Client: I have a 63-residue minibinder and its target, a MarR family DNA-binding transcriptional regulator.

Target: MSGAKERVTAARVADEFSRAAKVLVRHFNERLGEHGVSTPRSRLVVEVARSQPVRVTELALAVGITQGTASSLVDALVRDGLLERQASAEDRRSVFLRVTPQGAALAQEWTAGYELAAEELFSPLTAEQLSTLVEILEVLSAGEE

Starting binder: DDEDDEDEFAFYFSNFLFVFSLLLEKNSSASSKVASKIFKVFFRLFAAFFNFSGELRRRRRRR

Structure prediction before any mutation:
Amino acid sequence: MSGAKERVTAARVADEFSRAAKVLVRHFNERLGEHGVSTPRSRLVVEVARSQPVRVTELALAVGITQGTASSLVDALVRDGLLERQASAEDRRSVFLRVTPQGAALAQEWTAGYELAAEELFSPLTAEQLSTLVEILEVLSAGEE
Amino acid sequence: DDEDDEDEFAFYFSNFLFVFSLLLEKNSSASSKVASKIFKVFFRLFAAFFNFSGELRRRRRRR
């Protein structure tokens, strides 16, 4: 009762959060495009560099694309000399991906582009606003177990 | 089946979350620990919230 001025329903919070989050995500990806790192190609190479050895199925999930799309892009990236496949001798269905030296160099360059976009995203927020956001999100996530 | 905005959004969302994880790795200060908590929690809530919404409408990617 004492928080009546702050009272909102869970349904309203979910609606506003979803809408705001979609707008932020799209605007952020536009900034990634300005840094040359908005494509699945750059994201896949960076993801492999950080998670290797990694399977195509794990890669697709991490990047948020279909397995078919991921497989096609991996084929192209291997052909371009940025990725390589490593087959498991014990389980030939377990194919792992690694970056080549050229792929690793590009991954570093593209990672810098992602980092620049991130710094721009946070620049409107103060440290206090960030801390408050963490506290709220921790409360919300503590119940998911 | 038809792809839609939700599948395209999953990729954009993964980029958003990935960048937050990079920022966390780069910072080592006390405010870095605060930012780390923001990004991990935000990552779980956004991924679950948006993936859950997309899965309710159409797609089954894996078993």
């Amino acid at each position: 009762m004492s928080g009546a001025k702050e009272r909102v329903t869970a349904a309203r919070v979910a609606d506003e959060f979803s809408r705001a989050a979609k707008v932020l995500v799209r605007h952020f990806n536009e900034r990634l495009g300005e840094h040359g790192v908005s494509t699945p190609r750059s994201r896949l190479v960076v993801e492999v560099a950080r998670s290797q050895p990694v399977r195509v199925t794990e890669l697709a999930l991490a990047v948020g694309i279909t397995q078919g799309t991921a497989s096609s892009l991996v084929d192209a990236l291997v052909r371009d000399g940025l990725l390589e496949r490593q087959a498991s001798a014990e389980d030939r269905r377990s194919v792992f991906l690694r970056v080549t030296p050229q792929g690793a160099a590009l991954a570093q360059e593209w990672t810098a582009g992602y980092e620049l976009a991130a710094e721009e995203l946070f620049s409107p927020l103060t440290a206090e606003q960030l801390s408050t956001l963490v506290e709220i999100l921790e409360v919300l996530s503590a119940g998911e177990e | 089946d038809d792809e839609d905005d939700e599948d395209e959004f999953a990729f954009y969302f993964s980029n958003f979350l990935f960048v937050f994880s990079l920022l966390l790795e780069k910072n080592s200060s006390a405010s870095s620990k605060v930012a780390s908590k923001i990004f991990k929690v935000f990552f779980r809530l956004f991924a679950a919230f948006f993936n859950f919404s997309g899965e309710l409408r159409r797609r089954r990617r894996r078993r």

How does the binder sit?

Consultant: It has no reliable placement on the target. All structures and binding changes here are computed predictions, not measurements. Each mutant carries replacements in the incumbent, the best binder so far.

Client: How does asparagine 15 to glutamine, with phenylalanine 39 to tyrosine and arginine 44 to leucine, stack up against the start?

Consultant: Roughly level in predicted binding, so the start stays. Neither design settles into place, leaving no contacts to interpret.

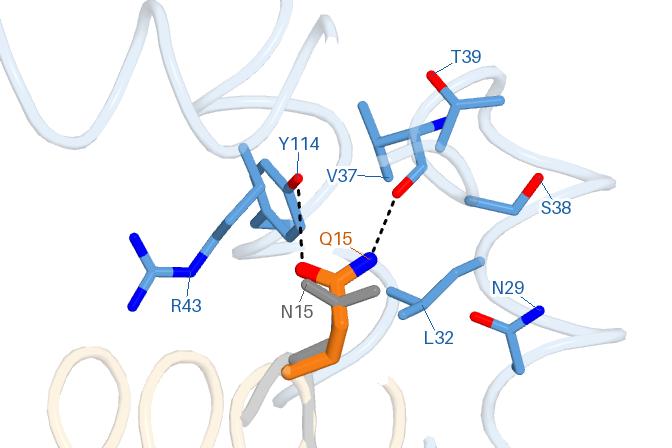
Asparagine 15 to glutamine, with the old side chain gray, the new one orange, and target residues including Asn29, Thr39 and Arg43 blue. These views use one predicted model apiece and draw its polar contacts as dashes; the text counts only contacts that most of the models share.

Client: Would aspartate 7 to leucine, phenylalanines 39 and 46 to tryptophan and phenylalanine 50 to leucine raise or lower binding?

Consultant: Neither; predicted binding is about unchanged. The placement remains uncertain, and the start is retained.

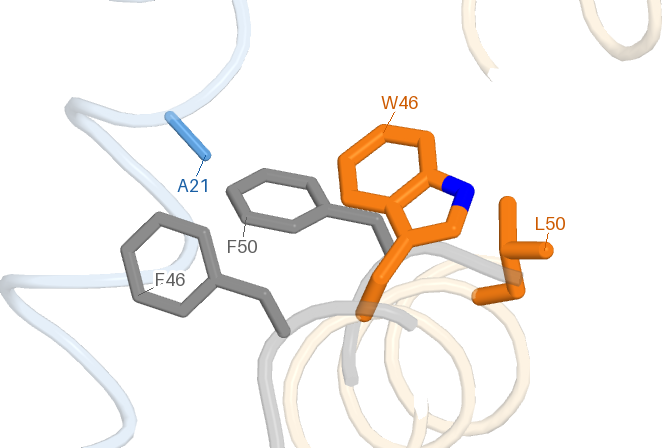
Phenylalanine 46 to tryptophan and phenylalanine 50 to leucine near target Ala21, with the old binder overlaid on the new pose.

Client: Do phenylalanine 9 to glutamine, leucine 45 to valine and alanine 48 to histidine strengthen the hold?

Consultant: No, modelled binding stays roughly where it is. There is still no dependable interface, and nothing carries forward.

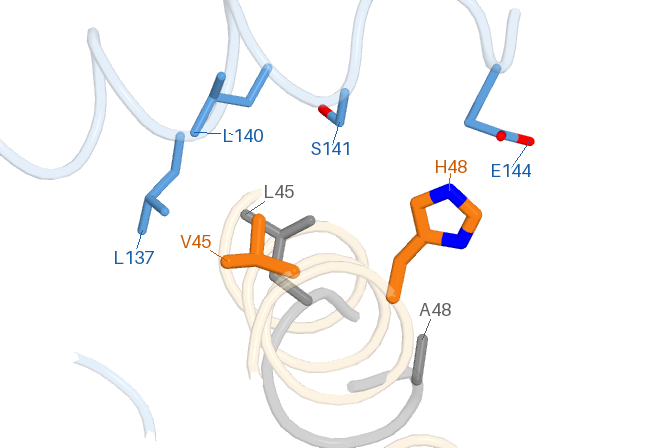
Leucine 45 to valine and alanine 48 to histidine, with target Leu137, Leu140 and Ser141.

Client: How does aspartate 7 to glutamate compare, alongside glutamate 25 to lysine and lysine 26 to leucine?

Consultant: It falls behind the start in predicted binding and is dropped. With neither design reliably placed, contacts cannot say why.

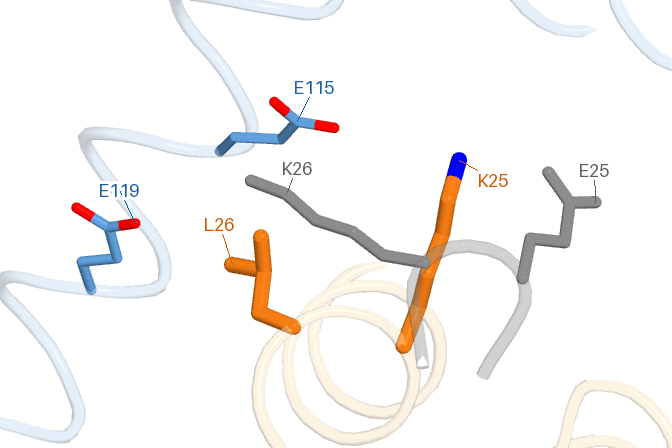
Lysine 26 to leucine and glutamate 25 to lysine near target Glu115 and Glu119, with the old binder overlaid on the new pose.

Client: Would tyrosine 12 to glutamine, valine 19 to glycine and valine 41 to threonine raise or lower binding?

Consultant: Raise it, the predictions say, making this the incumbent. A definite pose appears. On the binder's first helix, Gln12 rests against target Asn29 with a backbone hydrogen bond, and Gly19 grazes target Phe28 and Ala118. On the second, Thr41 meets target Ser141. Losing the side chain at 19 may let the helix approach closely, but no replacement is isolated.

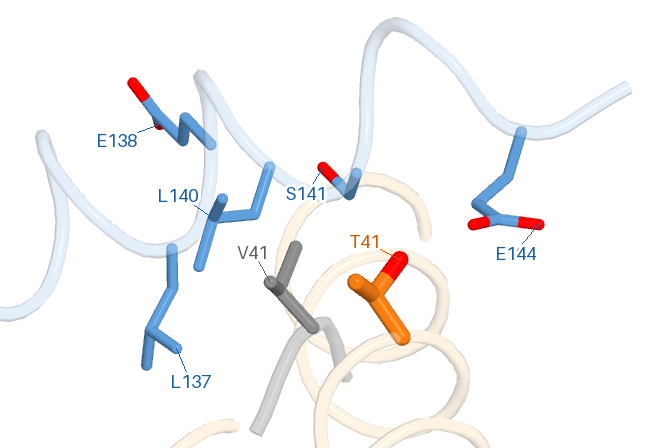
Valine 41 to threonine, with target Leu137, Ser141 and Glu144.

Client: Do serine 14 to glutamine, asparagine 15 to glutamate and glutamate 25 to tyrosine tighten binding?

Consultant: No, computed binding is about the same, and the incumbent stays. Binder Glu15 and Lys26 gain salt bridges to target Arg43 and Glu115, respectively. However, position 25 loses its bridge to target Arg50, and position 14 its hydrogen bond to the target's Val63 backbone. Gains and losses plausibly cancel.

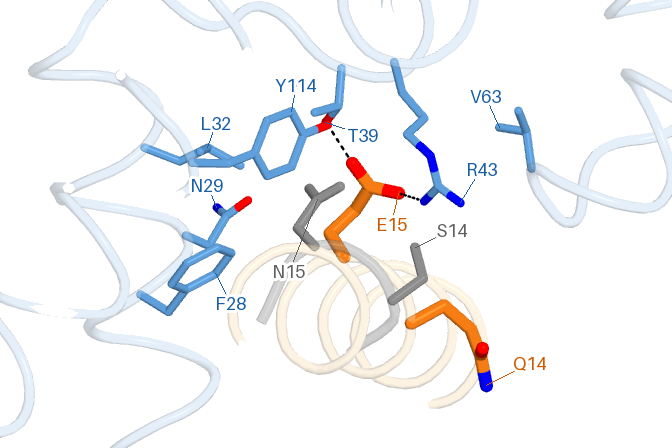
Asparagine 15 to glutamate and serine 14 to glutamine, with target Arg43, Val63 and Tyr114.

Client: Where does phenylalanine 18 to tyrosine, plus leucine 23 to phenylalanine, stand against the incumbent?

Consultant: Ahead in predicted binding, so both carry forward. Binder Tyr18 still lies against target Arg43, Val46 and Tyr114, though no longer Arg50. Binder Phe23 keeps target Glu119 and Phe122 and adds Ala118 and Leu130. Its larger ring may fill this mostly hydrophobic patch better, although either replacement could be responsible.

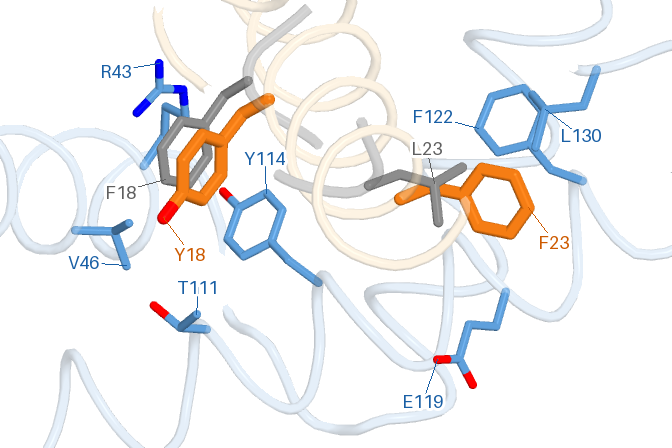
Phenylalanine 18 to tyrosine and leucine 23 to phenylalanine, with target Val46, Tyr114, Phe122 and Leu130.

Client: Which way would phenylalanine 11 to tryptophan, phenylalanine 16 to glutamate and serine 28 to asparagine move binding?

Consultant: Down, by prediction, so they are discarded. The pose changes, and binder Trp11 meets target Thr66 instead of the patch around Pro40. Binder Phe16 covers target Leu24, Val25, Phe28, Leu121 and Phe122, whereas Glu16 keeps only Val25 and hydrogen-bonds to target Asn29. A charge probably suits that oily surface poorly.

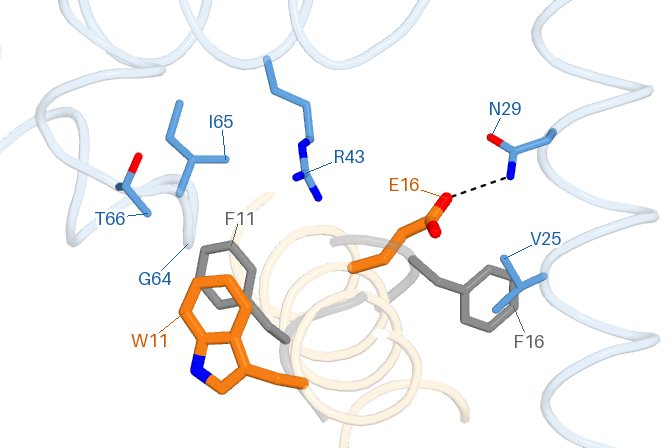
Phenylalanine 16 to glutamate and phenylalanine 11 to tryptophan near target Val25, Asn29 and Thr66, with the old binder overlaid on the new pose.

Client: Do phenylalanine 11 to asparagine, phenylalanine 42 to leucine and phenylalanine 49 to arginine strengthen the hold?

Consultant: Yes, modelled binding strengthens, and this mutant takes over. Binder Asn11 trades broad packing for hydrogen bonds to target Thr39 and Arg43, which binder Asn15 also bonds to. Binder Leu42 keeps target Leu137 but loses Phe17, and binder Arg49 makes only glancing contact. The polar network may outweigh the lost packing.

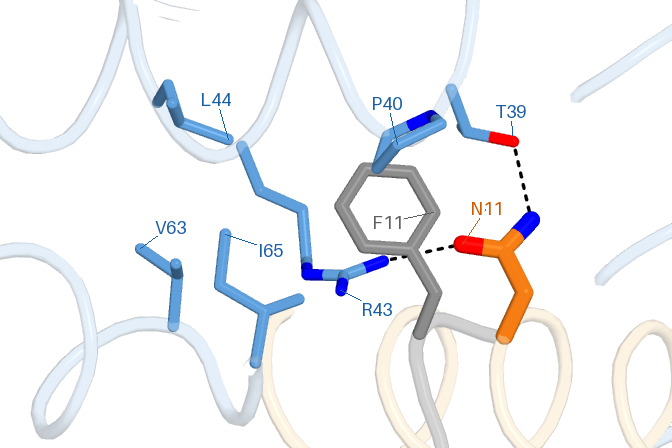
Phenylalanine 11 to asparagine, with target Thr39, Pro40 and Arg43.

Client: How does leucine 24 to histidine, with phenylalanine 46 to leucine, measure up?

Consultant: Far behind in predicted binding, so the incumbent stays. The mutant has no trustworthy placement. In the incumbent, Leu24 brushes target Leu130 and Val134, while Phe46 lies against target Phe17. A more polar histidine may be unwelcome beside those hydrophobic residues, but this pair cannot separate the causes.

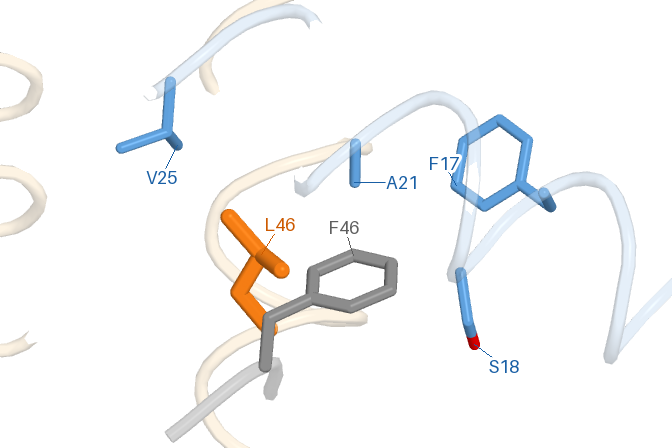
Phenylalanine 46 to leucine, with target Phe17 and Ala21.

Client: Would serine 14 to glutamine, asparagine 27 to arginine, serine 28 to methionine and alanine 30 to valine raise or lower binding?

Consultant: They are expected to raise it, and all are kept. Longer side chains turn glancing contacts into fuller ones, which may explain the gain. Binder Gln14 hydrogen-bonds to target Arg43 and the Gly64 backbone, Arg27 forms a salt bridge with target Glu119, and Met28 covers target Leu130 and Val134. Binder Val30 remains marginal.

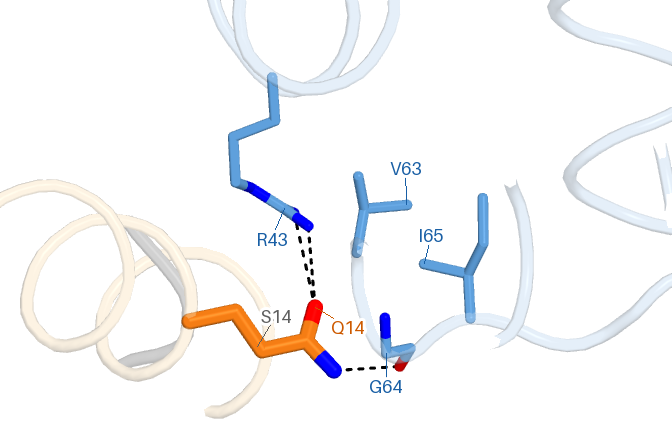
Serine 14 to glutamine, with target Arg43 and Gly64.

Client: Do lysine 40 to arginine, serine 53 to aspartate and arginine 58 to glutamine improve the grip?

Consultant: No, predicted binding holds about steady, and none is adopted. Binder Arg40 adds a salt bridge to target Glu144, which the lysine already touches. Binder positions 53 and 58 have no lasting target contact either way.

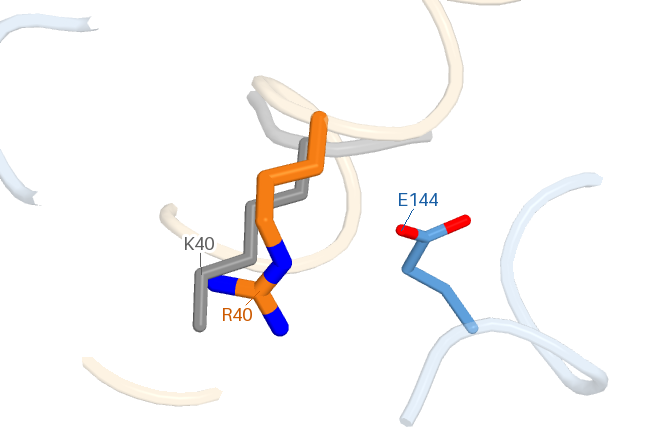
Lysine 40 to arginine, with target Glu144.

Client: How do phenylalanine 16 to tyrosine, glycine 19 to lysine and glutamate 55 to leucine compare with the incumbent?

Consultant: Far behind in computed binding, so they are dropped. The binder loses its defined pose. Lysine may crowd the spot where binder Gly19 approaches target Phe28, Tyr114 and Ala118, and binder Tyr16 would bring a hydroxyl into a hydrophobic patch. Either could do the damage.

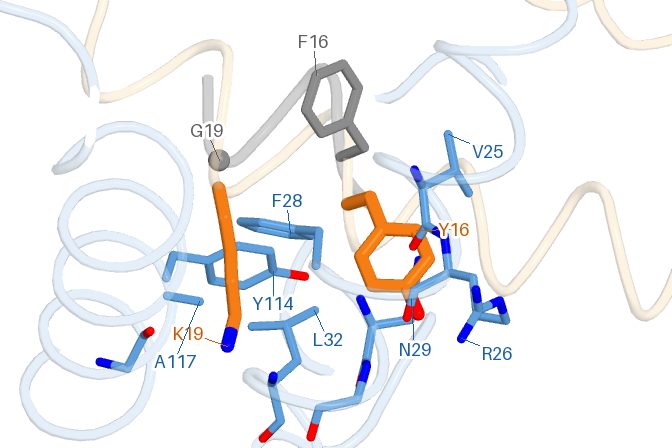
Phenylalanine 16 to tyrosine and glycine 19 to lysine near target Phe28 and Tyr114, with the mutant overlaid on the earlier pose.

Client: Would binding rise or fall with asparagine 11 to aspartate, phenylalanine 16 to leucine and isoleucine 38 to lysine?

Consultant: It is predicted to fall sharply, leaving the incumbent in place. Binder Asp11 and Lys38 gain salt bridges to target Arg43 and Glu138, respectively, but the pose shifts. Binder positions 20 and 38 lose target Leu137, and Leu16 misses target Leu121. The new charge pairs apparently cannot repay the lost hydrophobic packing.

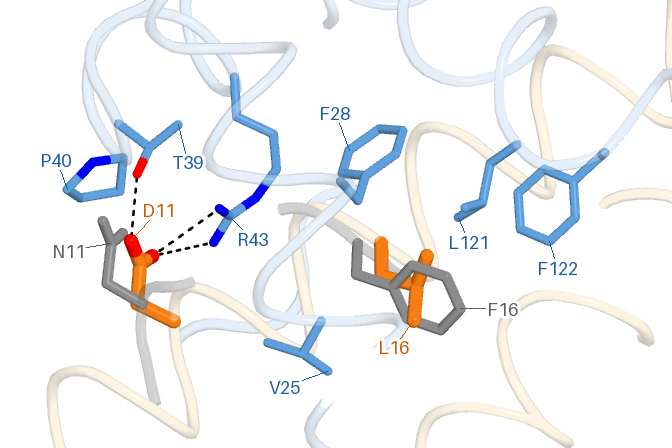
Phenylalanine 16 to leucine and asparagine 11 to aspartate, with target Phe28, Arg43 and Leu121.

Client: Do phenylalanine 13 to leucine, lysine 40 to arginine and phenylalanine 46 to leucine strengthen binding?

Consultant: Yes, as modelled, and this becomes the incumbent. Binder Arg40 keeps target Glu144, reaches Leu61 and hydrogen-bonds to the Glu145 backbone. Binder Leu13 eases off target Val25, while Leu46 retains target Phe17 and Ala21. Arg40 also appears in a level mutant, so it cannot simply take the credit. Tolerance of Leu46 here points toward His24 in the earlier loss of pose.

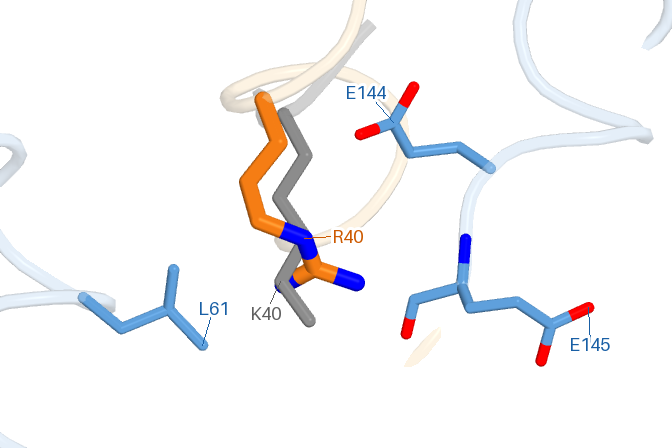
Lysine 40 to arginine, with target Leu61, Glu144 and Glu145.

Client: How do alanine 10 to glutamate, serine 32 to proline and serine 36 to glycine stack up?

Consultant: Roughly level in predicted binding, so the incumbent stands. None of these positions steadily touches the target before or after, which fits the result.

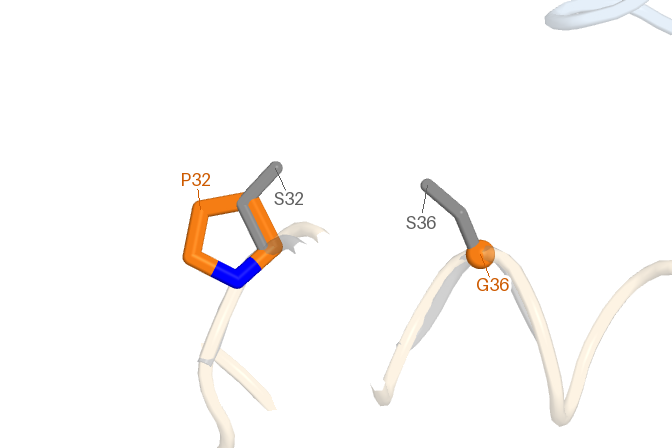
Serine 32 to proline and serine 36 to glycine, with no target residue near enough to draw.

Client: Would leucine 24 to tryptophan, lysine 26 to arginine, arginine 40 to threonine and threonine 41 to tryptophan raise or lower binding?

Consultant: Lower it greatly, by prediction, so none is kept. Both tryptophans add packing, and binder Arg26 preserves the bridge to target Glu115. Yet binder Thr40 lets go of the target, position 41 loses its hydrogen bond to target Glu144, and the network at target Thr39 and Arg43 frays. The bulky rings may disturb how the helices sit.

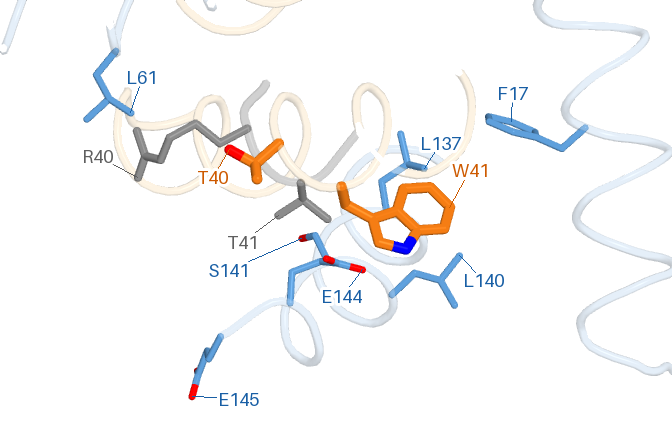
Threonine 41 to tryptophan and arginine 40 to threonine, with target Leu61, Ser141 and Glu144.

Client: Do valine 34 to lysine, asparagine 51 to lysine and serine 53 to aspartate strengthen the hold?

Consultant: No, expected binding stays about the same, and the incumbent remains. Binder Lys34 and Asp53 form salt bridges with target Glu138 and Lys22, respectively, while binder Phe50 loses target Ser18. Such bridges may gain little because water competes for the charges.

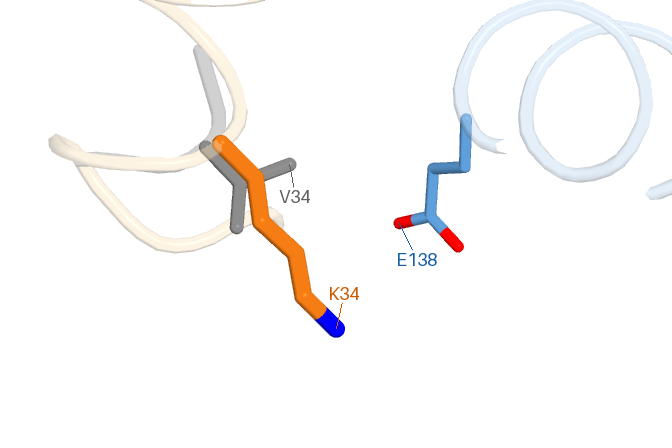
Valine 34 to lysine, with target Glu138.

Client: Which design is best overall?

Consultant: The incumbent that introduces Leu13, Arg40 and Leu46. Its predicted binding is far better than the start's, and its interface is modelled with confidence.

Final binder: DDEDDEDEFANQLQNFLYGFSLFLEKRMSVSSKVASKIFRTLFRLLAARFNFSGELRRRRRRR

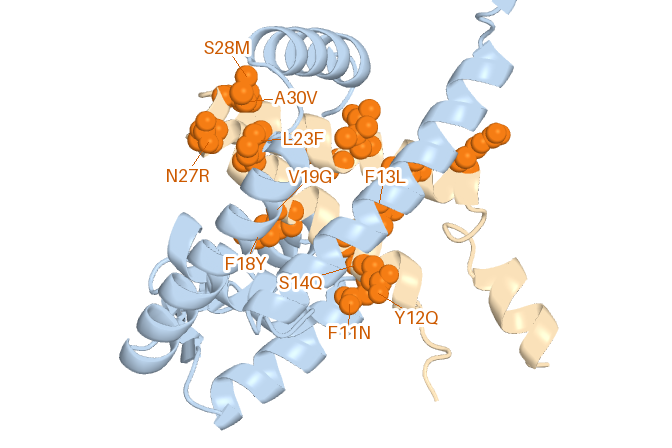
The whole final complex, with the target pale blue, the binder pale orange and side chains that differ from the start as orange spheres.

Client: What does this target want from a binder?

Consultant: The predictions favor a hydrophobic center with well-placed polar contacts around it, though grouped replacements make individual roles inferences. On the binder's first helix, they favor Phe16 against target Val25, Phe28 and Leu121, Phe23 against target Phe122, and Met28 against target Leu130 and Val134, with tiny Gly19 allowing a close approach. On the second, Ile38, Leu42 and Leu46 cover target Leu137, Phe17 and Ala21 without needing aromatic rings.

They also favor neutral amides at binder positions 11, 12, 14 and 15, facing target Asn29, Thr39 and Arg43. Binder Tyr18 combines packing with hydrogen bonding to target Glu47. Positive side chains at binder 26 and 27 pair with target Glu115 and Glu119, while a long Arg40 and a small, polar Thr41 engage the region around target Glu144.

The weaker mutants suggest avoiding replacement of binder Phe16, bulk at 19 or 41, histidine or tryptophan at 24, charge at 38 and a short side chain at 40. Extra salt bridges or packing bring no predicted benefit in mutants that give up comparable contacts elsewhere.